Interviewer: The target is an NAD(P)-binding protein from Mucorales.

Target sequence: MSYSPVIIITGASRGIGKATVIEALTKFDAKVVAVARNEDTLKQVHDQVSKEFNKGDCLELVVGDVTDPSLAQKAVKAAVDKWGRLDSIIVNAGVLEPIASIAEGSVEQWKRLYDVNVFSVITLVQASLPHLRQSEKGSIIIVSSGAALKGYKGWGAYGS

Starting minibinder: SSVRTFEDVVETDDYSVRVLAIVDEDDDDGFDKYLFLIQIRDEDGKREDFFPFFEFEDDGDVYTFRPRSRLGEFTFRARIDDDELEVEVEEN

Designer: All structures and outcomes here are computed, not measured, with each change judged by how a prediction model rates the interface.

Interviewer: The first round is E7D, in the binder's first strand. What happens?

Designer: Glu7 only grazes the target's Lys27. The substitution is predicted to weaken binding. Asp7 still grazes that lysine, but elsewhere the binder's Leu35 loses target Ile90, and its Phe50 loses target Tyr3 and Pro5. The local contact doesn't explain those losses. We keep the starting sequence as the working design.

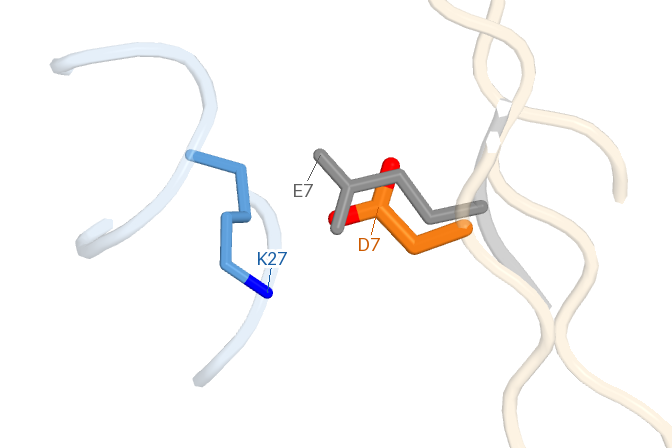
E7D beside target Lys27, with the old side chain gray, the new one orange and target residues blue. Here and below, any dashes link polar atoms that lie close in one sampled model; only those that persist from model to model count as bonds in the text.

Interviewer: What about D58I, in a loop?

Designer: Asp58 sits at the edge of contact with the target's Lys153. The variant scores far below the working design, and the model cannot place it with confidence. Isoleucine may remove a useful charge attraction or disturb the loop, but that is conjecture.

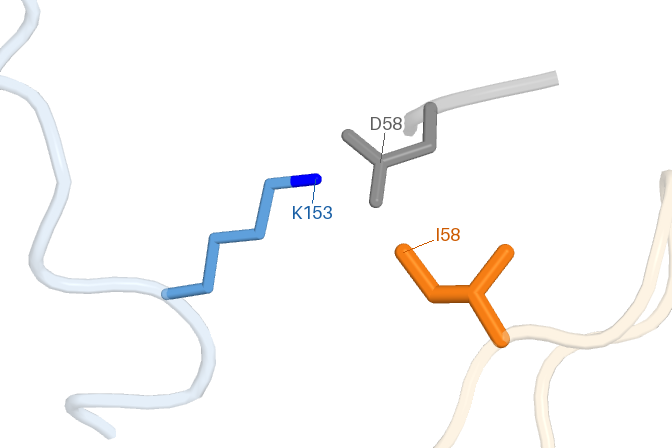
D58I near target Lys153, with the variant laid onto the earlier pose.

Interviewer: And Q39H, in the third strand?

Designer: Gln39 rests against the target's Phe28. With histidine, the design is expected to be a weaker binder. No reliable pose emerges, so I can only suggest that a rigid ring fits less easily here than a flexible amide.

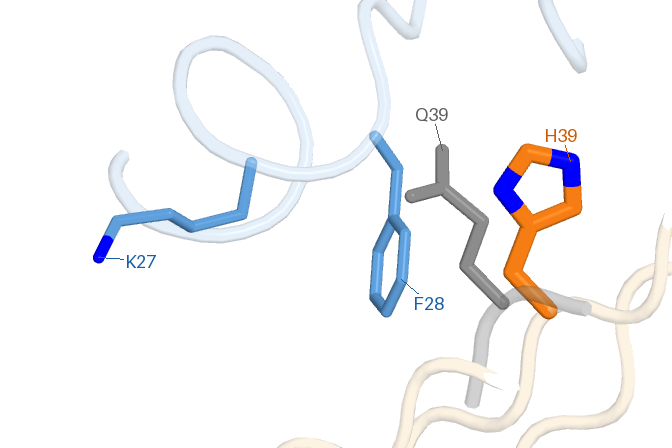
Q39H with target Lys27 and Phe28.

Interviewer: How does F56T fare?

Designer: Phe56, in the fourth strand, just brushes the target's Ser144. The substitution is predicted to strengthen binding, and it enters the working design. Thr56 brushes the same serine, so contacts don't explain the gain. Threonine suits strands, and may be more comfortable than a large, mostly unused ring beside a polar patch.

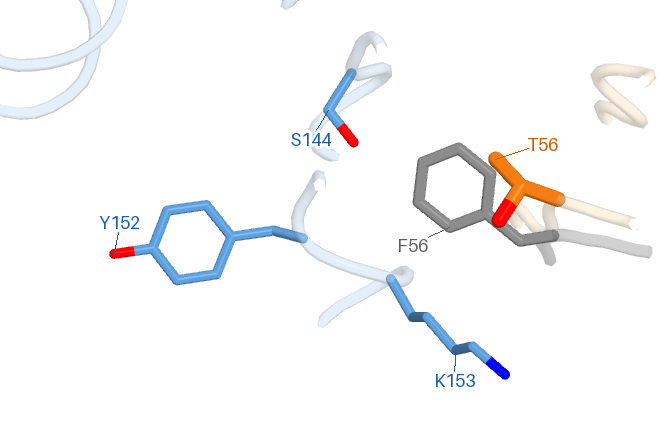
F56T with target Ser144, Tyr152 and Lys153.

Interviewer: What does L20V do in the second strand?

Designer: Leu20 lies against the target's Glu23, Lys27 and Phe28. Valine scores above the working design and is carried forward. It keeps those partners, and the binder's Glu7 now settles against target Lys27. A shorter, strand-favoring side chain probably lets the sheet sit closer to this helix.

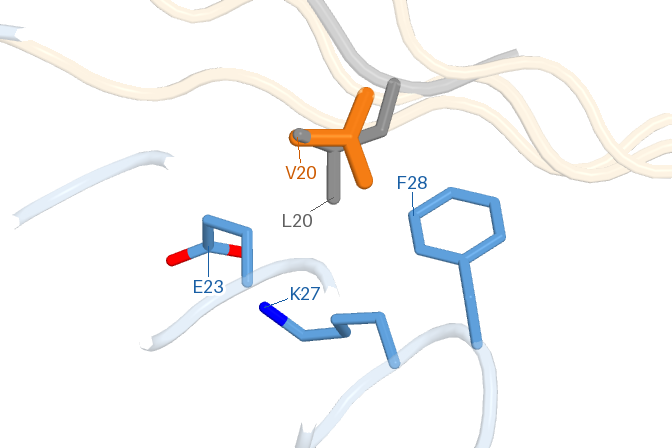
L20V with target Glu23, Lys27 and Phe28.

Interviewer: Next, V3F together with K46V?

Designer: Val3, in the first strand, contacts the target's Gly15 and Ile16, while Lys46, in a loop, skims its Met1. The pair is predicted to weaken binding greatly. Phe3 reaches target Gly15 and Ala19, Val46 has no stable partner, and the pose shifts. Despite new hydrogen bonds from the binder's Arg47, its Arg18 leaves target Lys27 and Phe28. The ring may be too bulky, though neither substitution is tested alone.

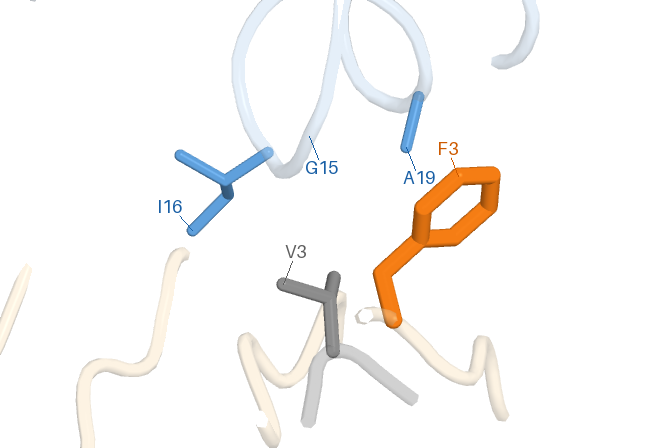
V3F with target Gly15, Ile16 and Ala19.

Interviewer: What follows from L35F, in the third strand?

Designer: Leu35 nestles against the target's Thr20 and Ile90. This variant is expected to be a much weaker binder. Phe35 adds target Ile16 and Val143, but the binder moves, losing its Arg70 salt bridge to target Glu136 and its Arg68 backbone hydrogen bond to target Lys137. The ring seems to win local contact by displacing the rest of the interface.

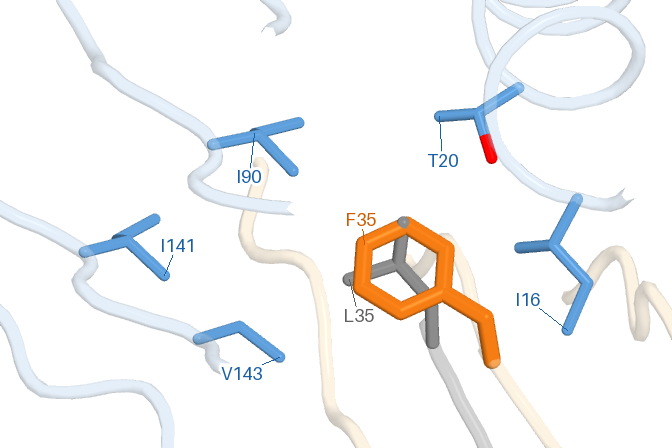
L35F with target Ile16, Thr20, Ile90, Ile141 and Val143.

Interviewer: And R47K, in a loop?

Designer: Arg47 has no lasting contact with the target. Lysine scores about level with the working design, so it is not adopted. It finds no partner either, and the binder's Leu37 slips off target Glu23. Exchanging one unengaged positive residue for another apparently matters little.

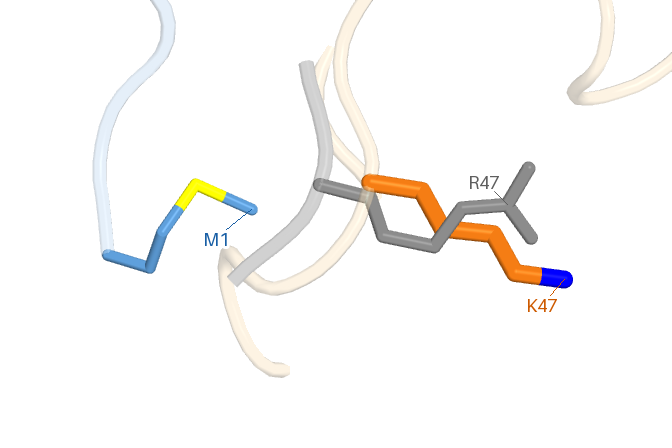
R47K near target Met1.

Interviewer: How about I22L with K33L?

Designer: Ile22, in the second strand, lies along the target's Ile16, Ala19, Thr20 and Glu23. Lys33, in the third, lightly touches its Ile16, Leu96, Val143 and Ser144. Together the substitutions score far below the working design, leaving no trustworthy pose. Leucine's different branching could spoil the fit to the helix, or the lost charge could matter. I can't separate the two.

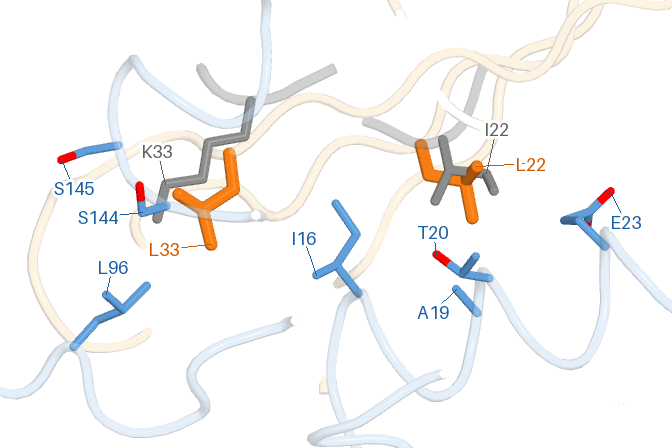
I22L and K33L with target Ile16, Ala19, Thr20, Glu23, Leu96, Ser144 and Ser145.

Interviewer: What happens when R47K is paired with E48V?

Designer: Arg47 is unengaged, while Glu48, in the fourth strand, leans on the target's Tyr3 and hydrogen bonds to its backbone. The combination is predicted to strengthen binding, and both join the working design. Val48 hardly touches Tyr3, but Lys47 now lies against target Ser2, Tyr3 and Asp29, making a backbone-to-backbone hydrogen bond with Tyr3 and a salt bridge with Asp29. Some helix contacts from the binder's Val20 and Leu37 lapse. Since R47K alone is neutral, E48V is needed, perhaps because removing the neighboring acid frees the lysine.

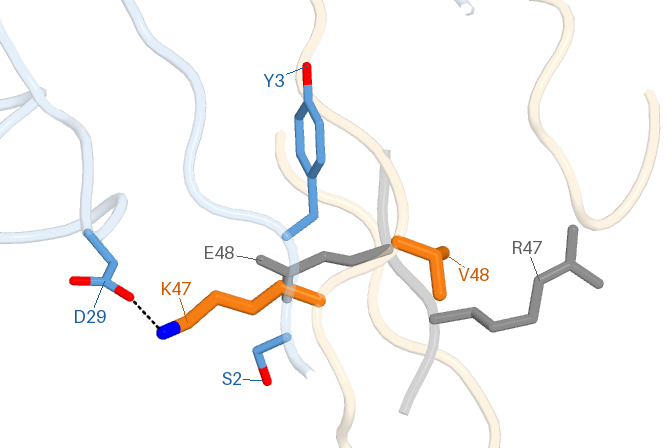
R47K and E48V with target Ser2, Tyr3 and Asp29, with the old binder laid onto the new pose.

Interviewer: And D49S with S69A?

Designer: Asp49, in the fourth strand, grazes the target's Tyr3 and Lys137, and Ser69, in a loop, has no regular partner. The result scores below the working design. Ser49 loses touch, while Ala69 just reaches target Lys137. The helix contacts return, but the binder's Lys47 loses its backbone bond to target Tyr3 and its packing on Tyr3 and Asp29. That may be the cost, whichever substitution causes it.

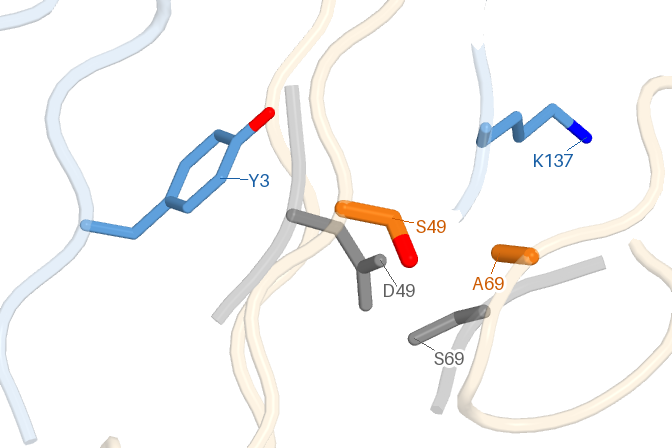
D49S and S69A with target Tyr3 and Lys137.

Interviewer: What of R18Q with K33D?

Designer: Arg18, in the second strand, lies across the target's Lys27 and Phe28, and Lys33 now rests on its Ser145. We expect a weaker binder from this pair. Gln18 keeps only Phe28, while Asp33 hydrogen bonds to the backbone of target Gly146. The binder's Leu35 and Leu37 gain contacts, but its Val3 leaves target Ile16 and its Lys47 again loses the backbone bond. Those losses plausibly outweigh the gains.

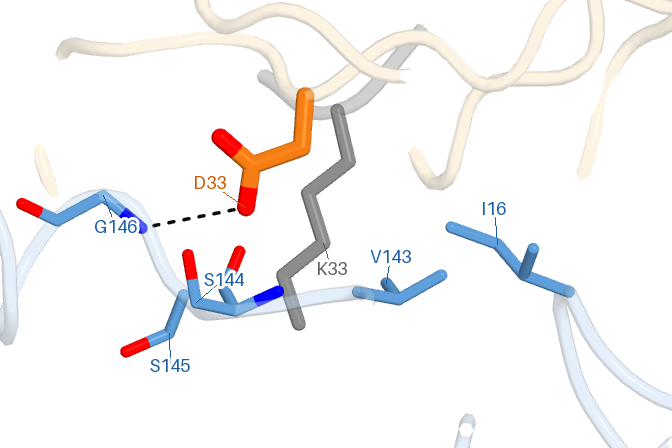
K33D with target Ile16, Val143, Ser144, Ser145 and Gly146.

Interviewer: And K33R by itself?

Designer: Lys33 again starts against the target's Ser145. Predicted binding is essentially unchanged, so lysine stays. Arg33 only skims target Ile16, Asn92 and Val143 through Ser145. Either long, positive side chain seems acceptable.

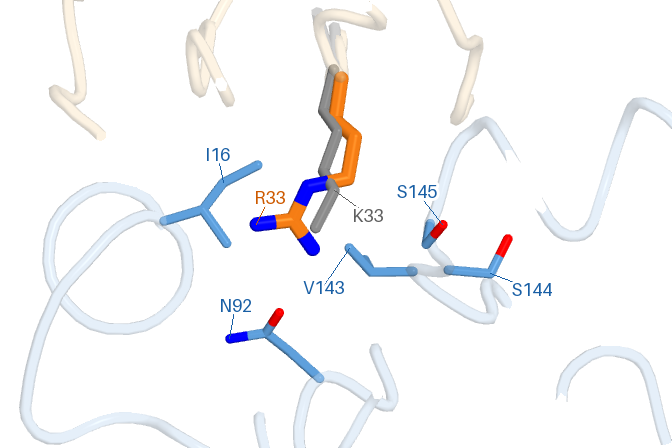
K33R with target Ile16, Asn92, Val143, Ser144 and Ser145.

Interviewer: What does L35V do?

Designer: Leu35 contacts the target's Thr20 and Ile90. Valine scores about the same and is not kept. It meets target Ile16 instead, while the binder's Leu37 gains target Ala24 and its Lys47 stops packing on target Asp29. Taken with the phenylalanine result, this suggests the site tolerates shrinking better than enlarging.

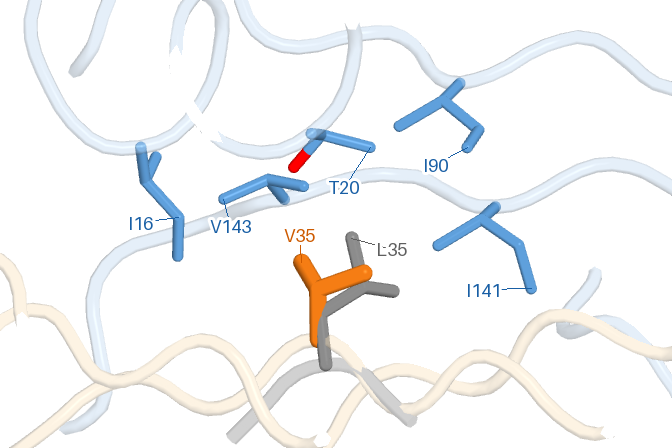
L35V with target Ile16, Thr20, Ile90, Ile141 and Val143.

Interviewer: How about T75I, in the sixth strand?

Designer: Thr75 makes no steady contact with the target. The substitution leaves predicted binding about where it is, and we retain threonine. Ile75 is also out of contact, and both residues suit a strand.

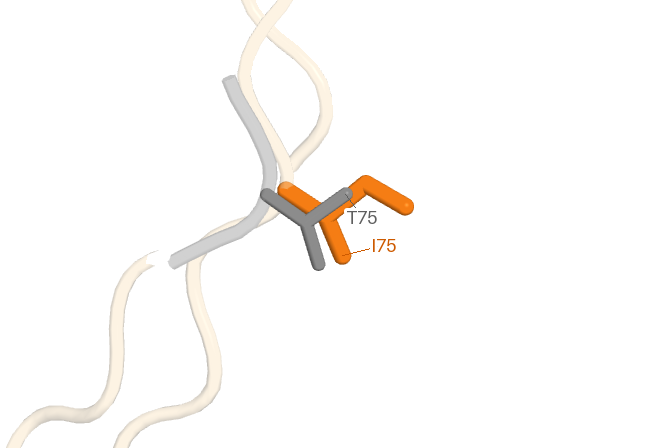
T75I, with no target residue close enough to draw.

Interviewer: And D59N, in a loop?

Designer: Asp59 has no consistent target partner. The variant scores on a par with the working design, which stays as it is. Asn59 is equally unengaged, so this charge appears dispensable.

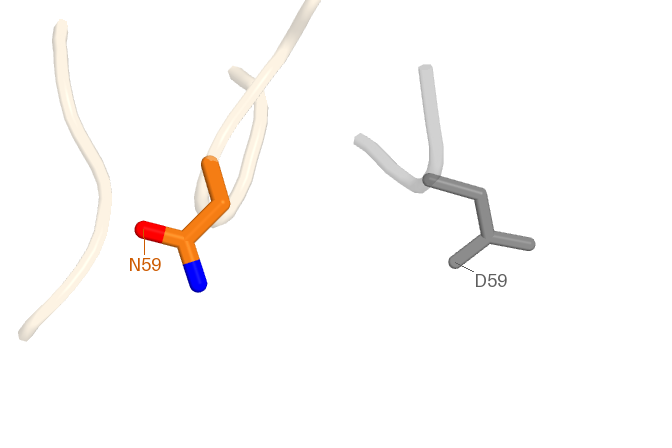
D59N, with the old binder laid onto the new pose and no target residue close enough to draw.

Interviewer: What happens with V20F?

Designer: Val20 now touches the target's Glu23 and Phe28. Phenylalanine is predicted to weaken binding sharply. It keeps both partners, and the binder's Thr56 gains target Gly146, but the first strand comes away: Val3, Thr5 and Glu7 lose target Ile16, Glu23 and Lys27, respectively. The ring probably props the sheet off the helix, consistent with valine outscoring leucine here.

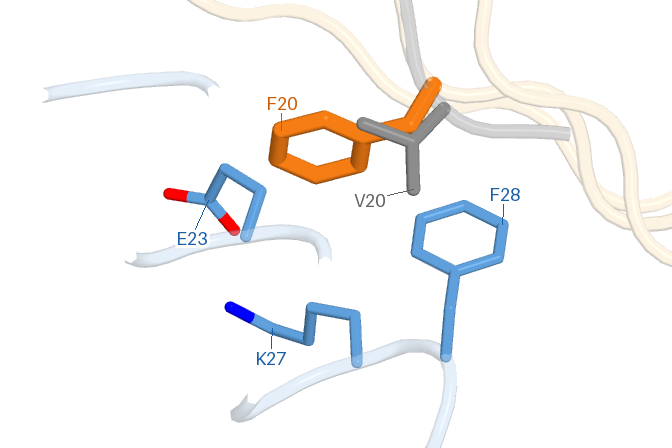
V20F with target Glu23, Lys27 and Phe28.

Interviewer: And R18Q with V48F?

Designer: Arg18 covers the target's Lys27 and Phe28, and Val48 just brushes its Tyr3. The pair scores below the working design. Gln18 keeps Phe28 and hydrogen bonds to the backbone of Lys27, and Phe48 lies against target Ser2 and Tyr3. Despite other packing gains, the binder's Lys47 loses its backbone bond and its packing on target Tyr3 and Asp29. The ring may crowd it, but the other R18Q pairing also disturbs Lys47, so the cause is uncertain.

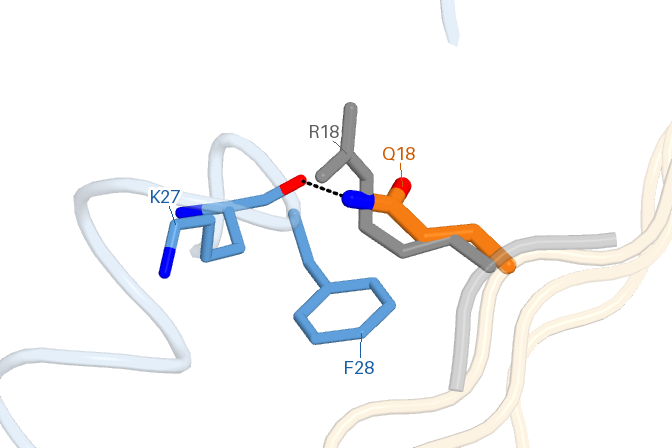
R18Q with target Lys27 and Phe28.

Interviewer: Which design comes out best overall?

Designer: The one carrying L20V, R47K, E48V and F56T. It scores far above the start, with a confidently predicted interface.

Final sequence: SSVRTFEDVVETDDYSVRVVAIVDEDDDDGFDKYLFLIQIRDEDGKKVDFFPFFETEDDGDVYTFRPRSRLGEFTFRARIDDDELEVEVEEN

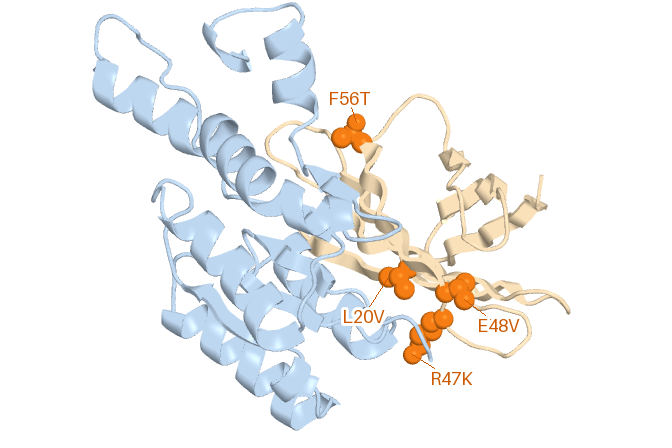
The final complex, with the target pale blue, the binder pale orange and side chains that differ from the start as orange spheres.

Interviewer: What does this target want from a binder?

Designer: The predictions favor a sheet lying close against the target's helix from Ile16 to Lys27. The binder supplies compact, branched side chains there: Val3, Thr5, Val20 and Ile22, with leucine or valine at 35. Its Arg18, Leu37, Gln39 and Phe50 gather around target Phe28, while Pro52 and Phe54 cover target Ile141 and Val143.

Around the edges, the predictions favor binder Lys47 with Val48, engaging the target's Tyr3 backbone and Asp29, and threonine over phenylalanine at 56. Glu7 and Asp58 are best retained, and position 33 accepts lysine or arginine. The binder's Arg70 pairs with target Glu136, and its Arg68 backbone bonds to target Lys137, though neither is varied.

The clearest thing to avoid is aromatic bulk at 20 and 35, and possibly at 3. In these models, a bigger side chain can keep or add local contacts while costing the binder its fit elsewhere.